# Side-chain substitutions in a nanobody against thioredoxin domain-containing protein 17

The target is thioredoxin domain-containing protein 17: MARYEEVSVSGFEEFHRAVEQHNGKTIFAYFTGSKDAGGKSWCPDCVQAEPVVREGLKHISEGCVFIYCQVGEKPYWKDPNNDFRKNLKVTAVPTLLKYGTPQKLVESECLQANLVEMLFSED

The starting nanobody, numbered sequentially like the target, is: EVQLVESGGGVVQPGGSLRLSCVASRISIKDAVMAWYRQTPGNQRDWLATIFPYRKNLYADSVKGRFTVSRDNAKNTVYLQMNSLRPEDTALYYCRDFLLGYWGQGTLVTVSS

This is the structural model for those sequences.
Amino acid sequence: MARYEEVSVSGFEEFHRAVEQHNGKTIFAYFTGSKDAGGKSWCPDCVQAEPVVREGLKHISEGCVFIYCQVGEKPYWKDPNNDFRKNLKVTAVPTLLKYGTPQKLVESECLQANLVEMLFSED
Amino acid sequence: EVQLVESGGGVVQPGGSLRLSCVASRISIKDAVMAWYRQTPGNQRDWLATIFPYRKNLYADSVKGRFTVSRDNAKNTVYLQMNSLRPEDTALYYCRDFLLGYWGQGTLVTVSS
């Protein structure tokens, strides 16, 4: 079982700080709709994809970082000028990506276990 | 190929100020996310500040209130204004394009009494 570091963040500022604190490491990020006080997400597709992503983490390489990022409330996410859309060009949830590369899975792609496994596998 | 060139480092007394520059070539900084880092010998590079084209800038707690990042799009240059300098600010300072990952060569700042 590979040892990786998981960081949970909420919002763009926390995400940016987490990326910068792990500068130089291989970073994977999962962008998901935020959960309310009762733990309920506004993003059903994100909830459905999360266990598939979690299973795929078994294939992650040693020393990698996995950032679990709640993007904020639905109205903020739907604002086309939100920080994720403007500054990271992350325009869909769920999104699973290898940070700093063009490798990403969006929406229903995050439900495909073979694609998730392939993303977490290092070239 | 993209090049980032830092300048403006030097020797300064504690409490003094310096302004660092980062001139970019072959990319436009207008829409770029740019960041400043510093490194002391034997340590990893520490993030200091990020300037964004479309939101409020972010600062590491260690420099908040003393350092200010800015840009001049016409000169394709990012600046780091460093005030109230302390000996622990002595380091090699780098700028970086956040999304593309290019680094500059660094500019040395020495704060000594």
């Amino acid at each position: 079982m590979a040892r990786y570091e998981e960081v949970s963040v909420s919002g763009f500022e926390e995400f940016h700080r987490a990326v910068e604190q792990h500068n130089g490491k291989t970073i994977f990020a999962y962008f998901t709709g935020s959960k309310d006080a009762g733990g309920k997400s506004w993003c059903p597709d994100c909830v459905q994809a999360e266990p598939v992503v979690r299973e795929g983490l078994k294939h992650i390489s040693e020393g990698c970082v996995f950032i679990y990022c709640q993007v904020g409330e639905k109205p903020y996410w739907k604002d086309p000028n939100n920080d994720f859309r403007k500054n990271l060009k992350v325009t869909a949830v769920p999104t699973l990506l290898k940070y700093g590369t063009p490798q990403k899975l969006v929406e229903s792609e995050c439900l495909q276990a073979n694609l998730v496994e392939m993303l977490f596998s290092e070239d | 190929e993209v090049q980032l060139v830092e300048s403006g480092g030097g020797v300064v007394q504690p409490g003094g100020s310096l302004r660092l520059s980062c001139v970019a070539s072959r990319i436009s900084i207008k829409d770029a996310v740019m960041a400043w880092y510093r490194q002391t010998p034997g340590n990893q590079r520490d993030w200091l500040a990020t300037i964004f084209p479309y939101r409020k800038n972010l600062y590491a707690d260690s420099v908040k209130g003393r350092f200010t990042v800015s840009r001049d799009n016409a000169k394709n240059t990012v600046y780091l204004q460093m005030n109230s300098l302390r000996p622990e600010d002595t380091a090699l300072y780098y700028c970086r394009d956040f999304l593309l990952g290019y680094w500059g060569q660094g500019t040395l700042v020495t704060v000594s009494s």

All structures and outcomes here come from computational prediction, and none reflects a measured affinity.

## CDR3 and the neighbouring loops

The first step combines A32S/R55G/F98W in the binder and is predicted to underperform the starting sequence. In that sequence, A32 in CDR1 has no stable contact, R55 in CDR2 lies against target F12 and forms a salt bridge with D83, and F98 in CDR3 rests on target H16, V19, E20 and Y99. The variant cannot be placed reliably on the target, so no single substitution can be blamed.

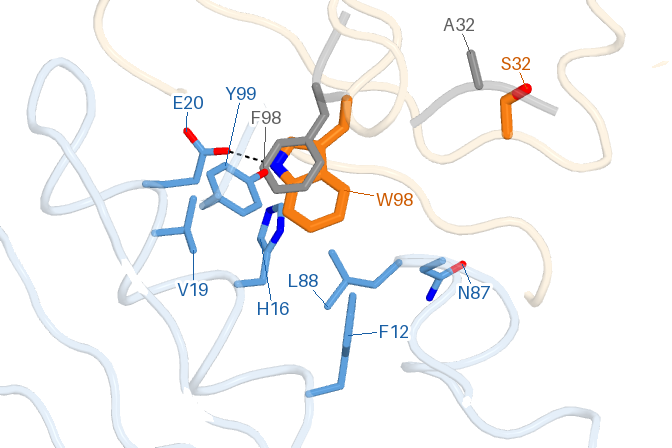
F98W and A32S near target F12, H16, E20 and Y99, with old side chains in gray, new ones in orange and target residues in blue. In every panel, a dashed line is a polar contact in that particular model; the text counts only contacts that most of the models share.

There is reason to expect that F98W alone makes binding stronger. The tryptophan keeps contact with target H16 and Y99, reaches F12 and L88, and hydrogen-bonds to E20 and Y99. Its larger ring and indole NH probably suit a site that mixes nonpolar surface with polar partners. F98W is carried forward into the parent sequence, the best design so far, on which the next step builds.

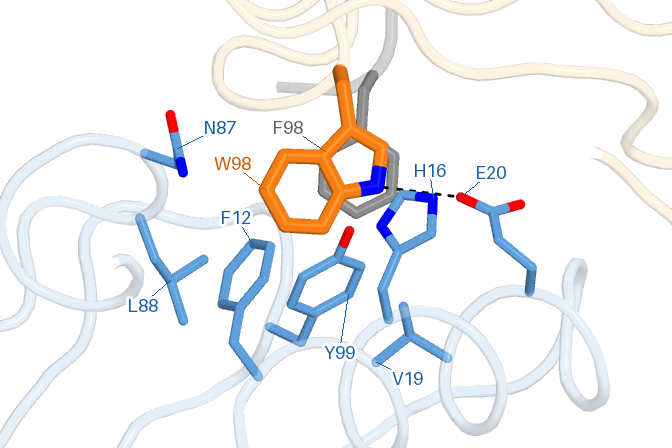
F98W among target F12, H16, V19, E20, L88 and Y99.

Taken together, Y54M/W98F/L99A appears to disfavor predicted binding heavily, and is discarded. No dependable pose emerges. The set removes the tryptophan, shortens binder L99, which lies on target L88 and K89, and replaces the CDR2 tyrosine touching target K86. Because the starting design docks with F98, that reversion alone seems an insufficient explanation.

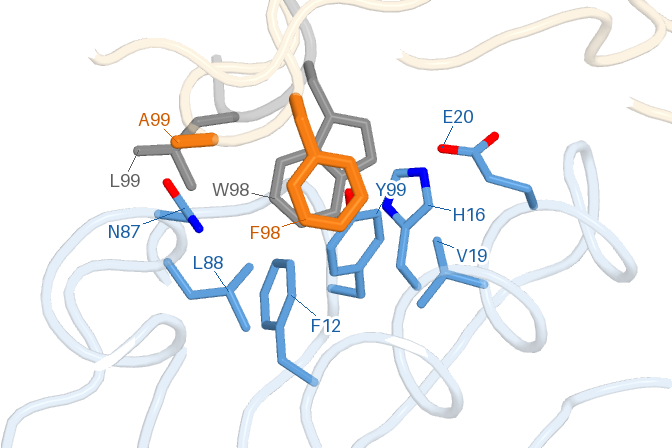
W98F and L99A near target H16, N87, L88 and Y99.

Against the parent sequence, V33P/R55K/L99I is predicted to perform far worse. Yet P33 in CDR1 still touches target N87, K55 keeps the arginine's salt bridges with target E13 and D83, and I99 retains target L88. Contact with target K89 disappears, as does a backbone hydrogen bond from binder Y59 to target R17, while binder W98 gains contacts. These modest shifts do not account for so large a decline, and the parent stands.

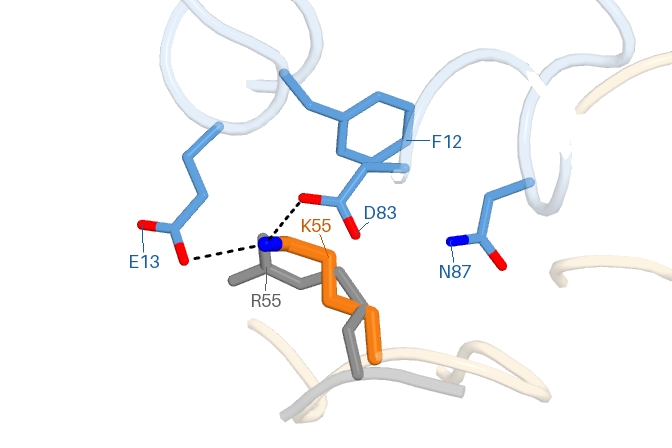
R55K beside target F12, E13, D83 and N87.

## CDR2 and the target helices

Y54V/N57P, both in CDR2, is expected to strengthen binding and joins the parent sequence. Valine gives up the tyrosine's contact with target K86, and position 57 has no lasting contact before or after. The contacts therefore do not explain the gain. Proline may restrict the loop to a useful shape, but neither substitution is tested alone.

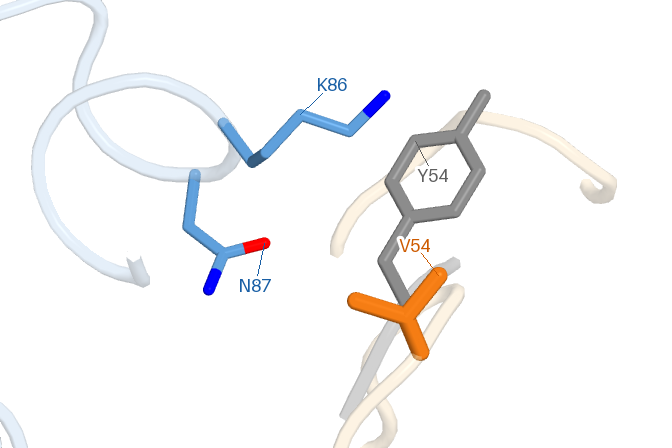
Y54V near target K86 and N87.

On its own, L58R appears to disfavor predicted binding strongly in this parent sequence, and leucine stays. That leucine, at the end of CDR2, lies against target E13 and H16. The arginine variant yields no trustworthy pose, so it is unclear why the longer, charged side chain fares badly in this setting.

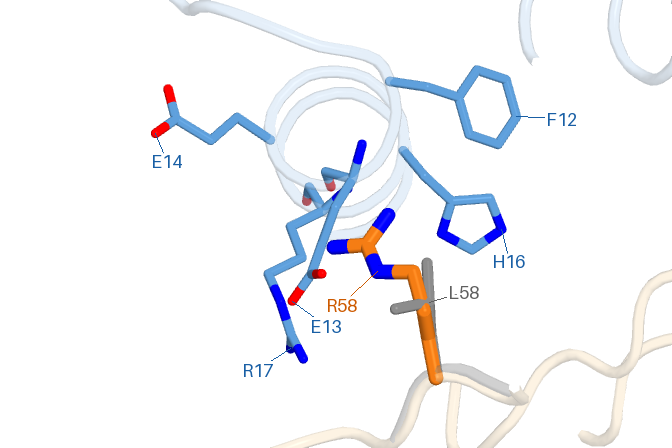
L58R laid onto the earlier design's pose, near target E13, H16 and R17.

R55I is predicted to fall far short of the parent sequence and is dropped. Arginine lies on target F12 and pairs with E13 and D83, whereas isoleucine only grazes F12 and D83. A branched, nonpolar side chain may sit poorly between these acidic residues, although this step cannot separate the loss of charge from the change of shape or the surrounding loop.

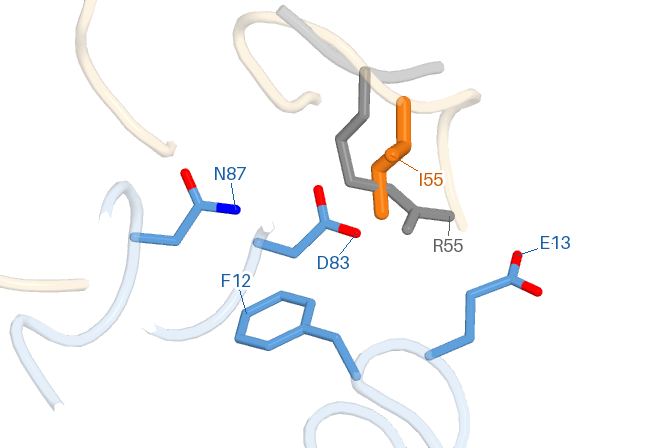
R55I beside target F12, E13 and D83.

There is reason to expect much weaker binding from F52N, which is also set aside. The CDR2 phenylalanine sits against target F12, H16 and N87, and with asparagine the binder has no reliable placement. A small polar amide presumably cannot replace the broad nonpolar ring that spans these helical residues.

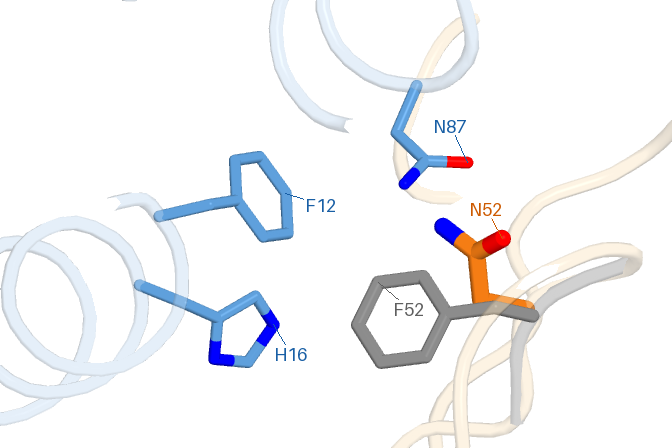
F52N laid onto the earlier design's pose, with target F12, H16 and N87.

## The surface around target K86 to K89

As a pair, V33G/L99N appears to reduce predicted binding sharply, leaving the parent sequence unchanged. Glycine loses the valine's contact with target N87, and asparagine leaves target L88 and K89, only brushing N87. Binder V54 comes to touch target K86, evidently without compensating. Both substitutions remove nonpolar bulk from this patch, a plausible cause, though their shares are unknown.

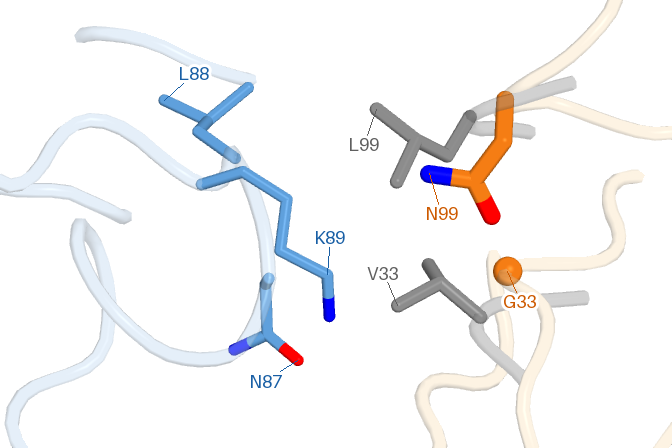
L99N and V33G near target N87, L88 and K89.

P53I in CDR2 is predicted to outperform the parent sequence and is carried forward. Proline scarcely reaches target N87, whereas isoleucine rests on target K86 and hydrogen-bonds to N87 through the backbone. Binder V54 now does likewise, and W98 reaches target F15, although the bond from binder Y59 to target R17 is lost. Replacing proline frees a backbone NH and relaxes the loop, which may let it settle here, provided the new side chain fits.

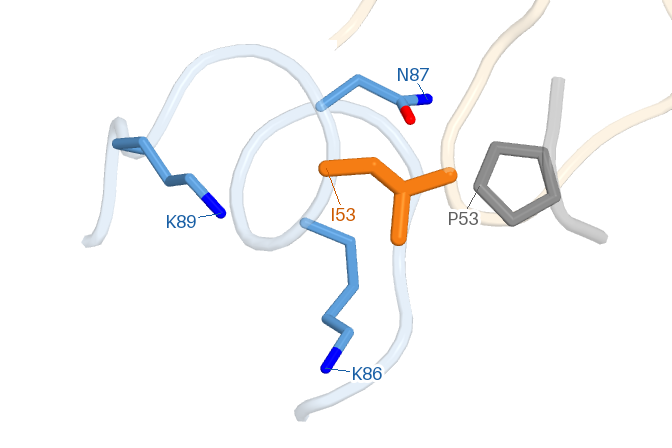
P53I beside target K86, N87 and K89.

## CDR1 and the CDR2 turn

I29V is expected to make binding neither stronger nor weaker, and is not adopted. Neither side chain at this CDR1 position holds a contact with the target, so removing a little bulk probably goes unnoticed at the interface.

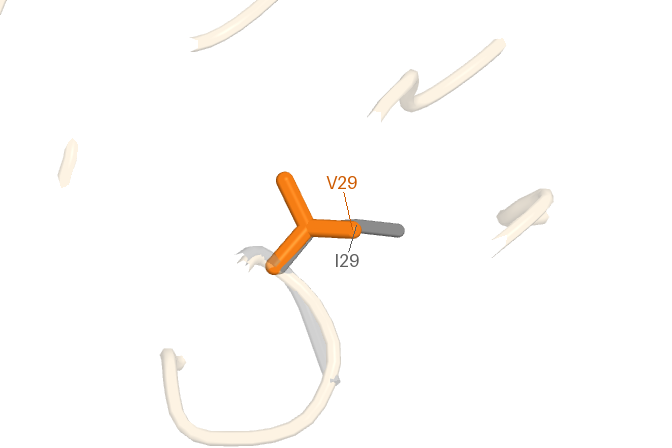
I29V, with no target residue close enough to be drawn.

Taken alone, R55G appears roughly neutral for predicted binding, and arginine stays. Glycine gives up target F12 and the salt bridges with E13 and D83, remaining only marginally near D83. Binder W98 loses some contacts, while Y59 regains its bond to target R17. The salt bridges thus seem dispensable in this parent. The earlier penalty for R55I may reflect isoleucine's shape, or the loop as it was before P53I.

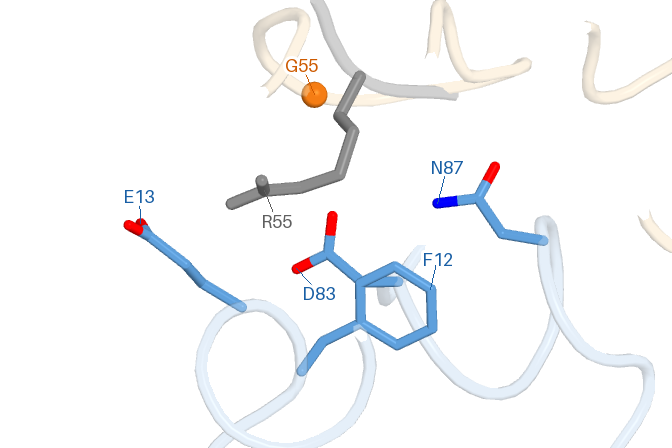
R55G near target F12, E13 and D83.

V54K/R55G is predicted to match the parent sequence, which is retained. Lysine trades the valine's contacts with target K86 and N87 for a salt bridge with D83 and a hydrogen bond to the N81 backbone, while G55 makes no stable contact. Binder K56 pairs with target E13, but W98 loses some contacts and framework R45 loses its bond to target N23. The acidic residues find new partners, and the gains and losses seem to cancel.

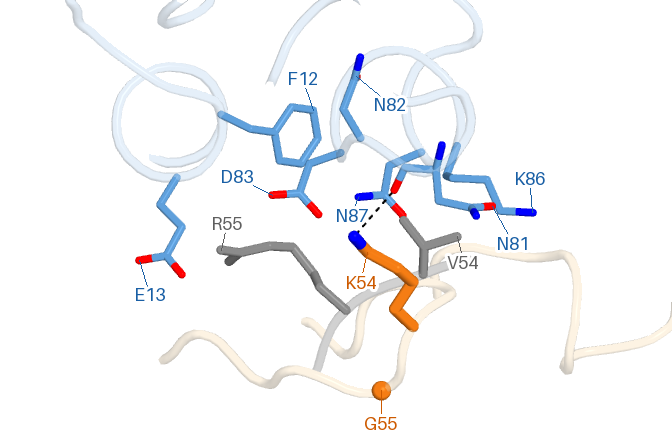
V54K and R55G near target E13, N81, D83, K86 and N87.

## The face around target F12, E13 and H16

There is reason to expect that F52H weakens binding greatly, so phenylalanine remains. Histidine touches the same target residues, F12, H16 and N87, and the only contact lost is a backbone hydrogen bond between binder L99 and target G100. The contacts alone hardly explain the size of the decline. Together with F52N, the result suggests that this site needs a nonpolar ring and is poorly served by smaller, more polar groups.

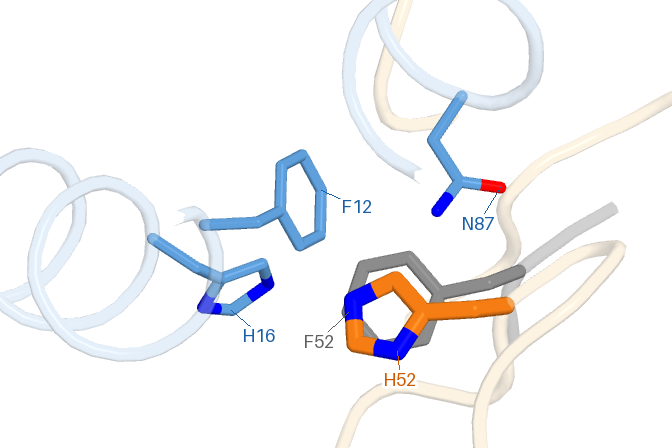
F52H against target F12, H16 and N87.

By itself, R55Y appears to leave predicted binding about the same and is not kept. Tyrosine lies against target F12, E13 and D83, with a hydrogen bond to E13 replacing the salt bridges. Binder I53 gains contact with target N87, while W98 loses target F12 and L99 loses its bond to target G100. Again, a positive charge at position 55 seems optional in this parent.

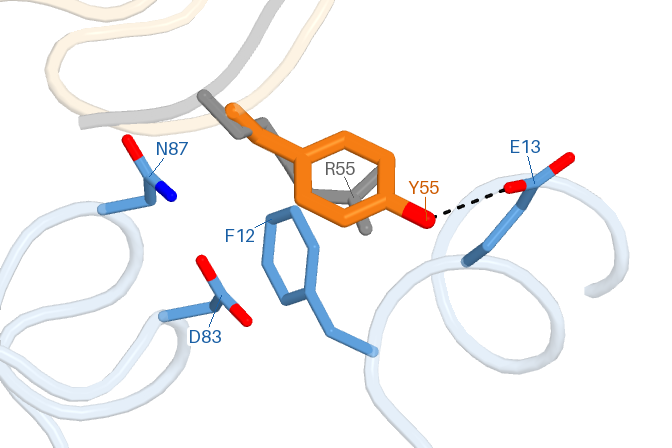
R55Y beside target F12, E13 and D83.

The set S28D/R55G/L58R is predicted to outperform the parent sequence and replaces it. Position 28 in CDR1 stays clear of the target, and G55 relinquishes the arginine's contacts. R58 takes up a salt bridge with target E13 while lying against H16, as leucine did. Since L58R fared badly earlier, its effect seems to depend on context, perhaps because removing R55 frees E13 and relieves crowding of positive charge. However, P53I has also intervened and S28D is never isolated, so the credit belongs to the set.

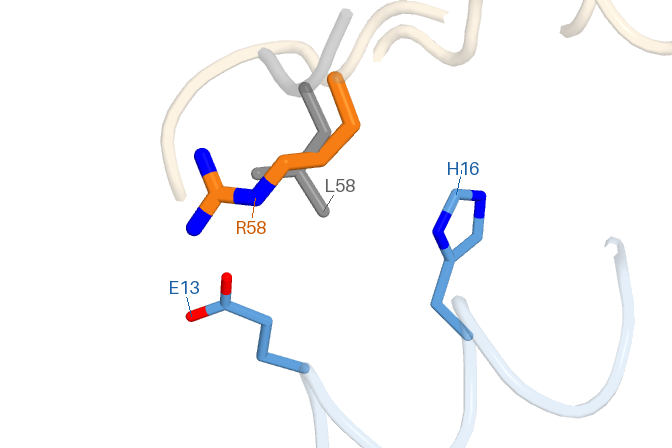
L58R beside target E13 and H16.

## The CDR3 pocket and the CDR2 edge

W98V is expected to weaken binding and is rejected. By now the tryptophan touches target F12, F15, H16, V19, L88 and Y99 and hydrogen-bonds to E20 and Y99, whereas valine merely touches Y99. Binder Y37 and T50 also lose their hydrogen bonds to target E20 and H16. R58 gains a salt bridge with target E20 but approaches the like-charged R17. Valine probably leaves the pocket underfilled and allows the interface to shift.

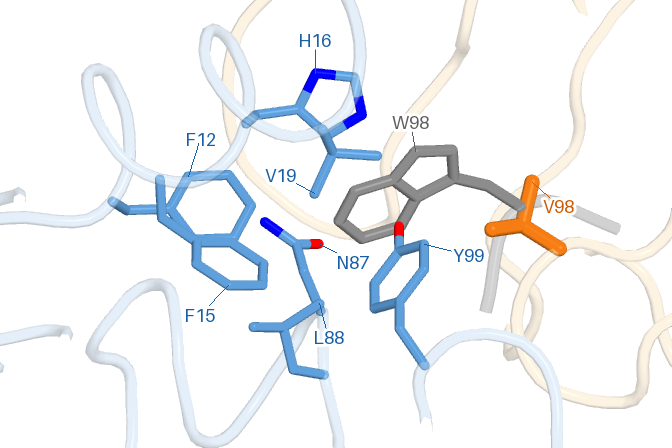
W98V among target F12, F15, H16, V19, L88 and Y99.

Taken on its own, I53W appears to disfavor predicted binding severely, and isoleucine is kept. The parent's I53 forms a backbone hydrogen bond with target N87, but the variant has no credible pose. Tryptophan could offer the same backbone group, so its bulk beside this helix is the likelier problem.

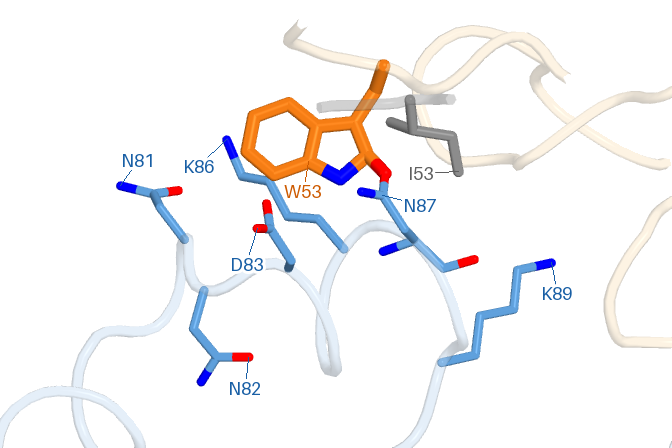
I53W near target D83, K86, N87 and K89.

## What the target asks of a binder

The best design overall carries S28D/P53I/Y54V/R55G/N57P/L58R/F98W. It is predicted to bind far better than the starting nanobody, and its interface is modelled with confidence.

Its sequence is: EVQLVESGGGVVQPGGSLRLSCVASRIDIKDAVMAWYRQTPGNQRDWLATIFIVGKPRYADSVKGRFTVSRDNAKNTVYLQMNSLRPEDTALYYCRDWLLGYWGQGTLVTVSS

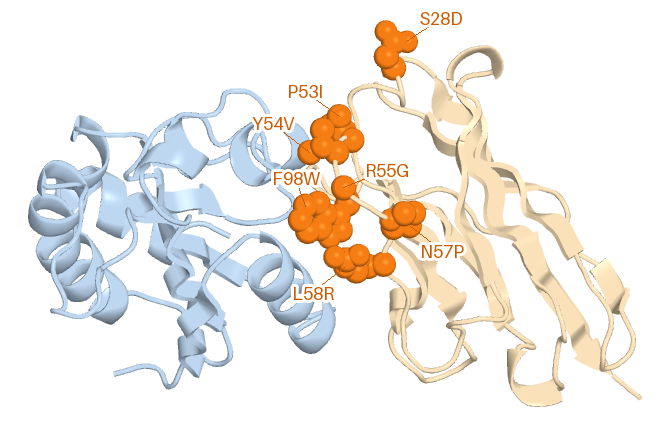
The final complex, with the target in pale blue, the binder in pale orange and side chains that differ from the start as orange spheres.

The predictions favor large rings against the target helix that carries F12 and H16. Binder position 98 does best with tryptophan, which fills the site bounded by target F12, F15, H16, V19, L88 and Y99 and hydrogen-bonds to E20 and Y99. Position 52 favors phenylalanine over histidine or asparagine. The binder's Y37, R45, W47 and T50 add contacts with target H16, E20 and N23, but are never varied.

Around target K86 to K89, the models favor moderately sized aliphatic residues and an available backbone. Binder I53 and V54 bond to target N87 through the backbone, although lysine is tolerated at 54 alongside G55. Binder V33 touches target N87, and L99 covers target L88 and K89. Every set altering either residue fares much worse, so both are prudent to keep, though neither is tested alone.

Charge pairing appears to depend on context. Binder R58 pairs with target E13 in the best design, alongside G55, but is disfavored in an earlier loop bearing R55 and P53. Once I53 is present, position 55 accepts arginine, glycine or tyrosine. The predictions argue against small side chains at 98, polar ones at 52, tryptophan at 53 and, in the one setting tried, isoleucine at 55.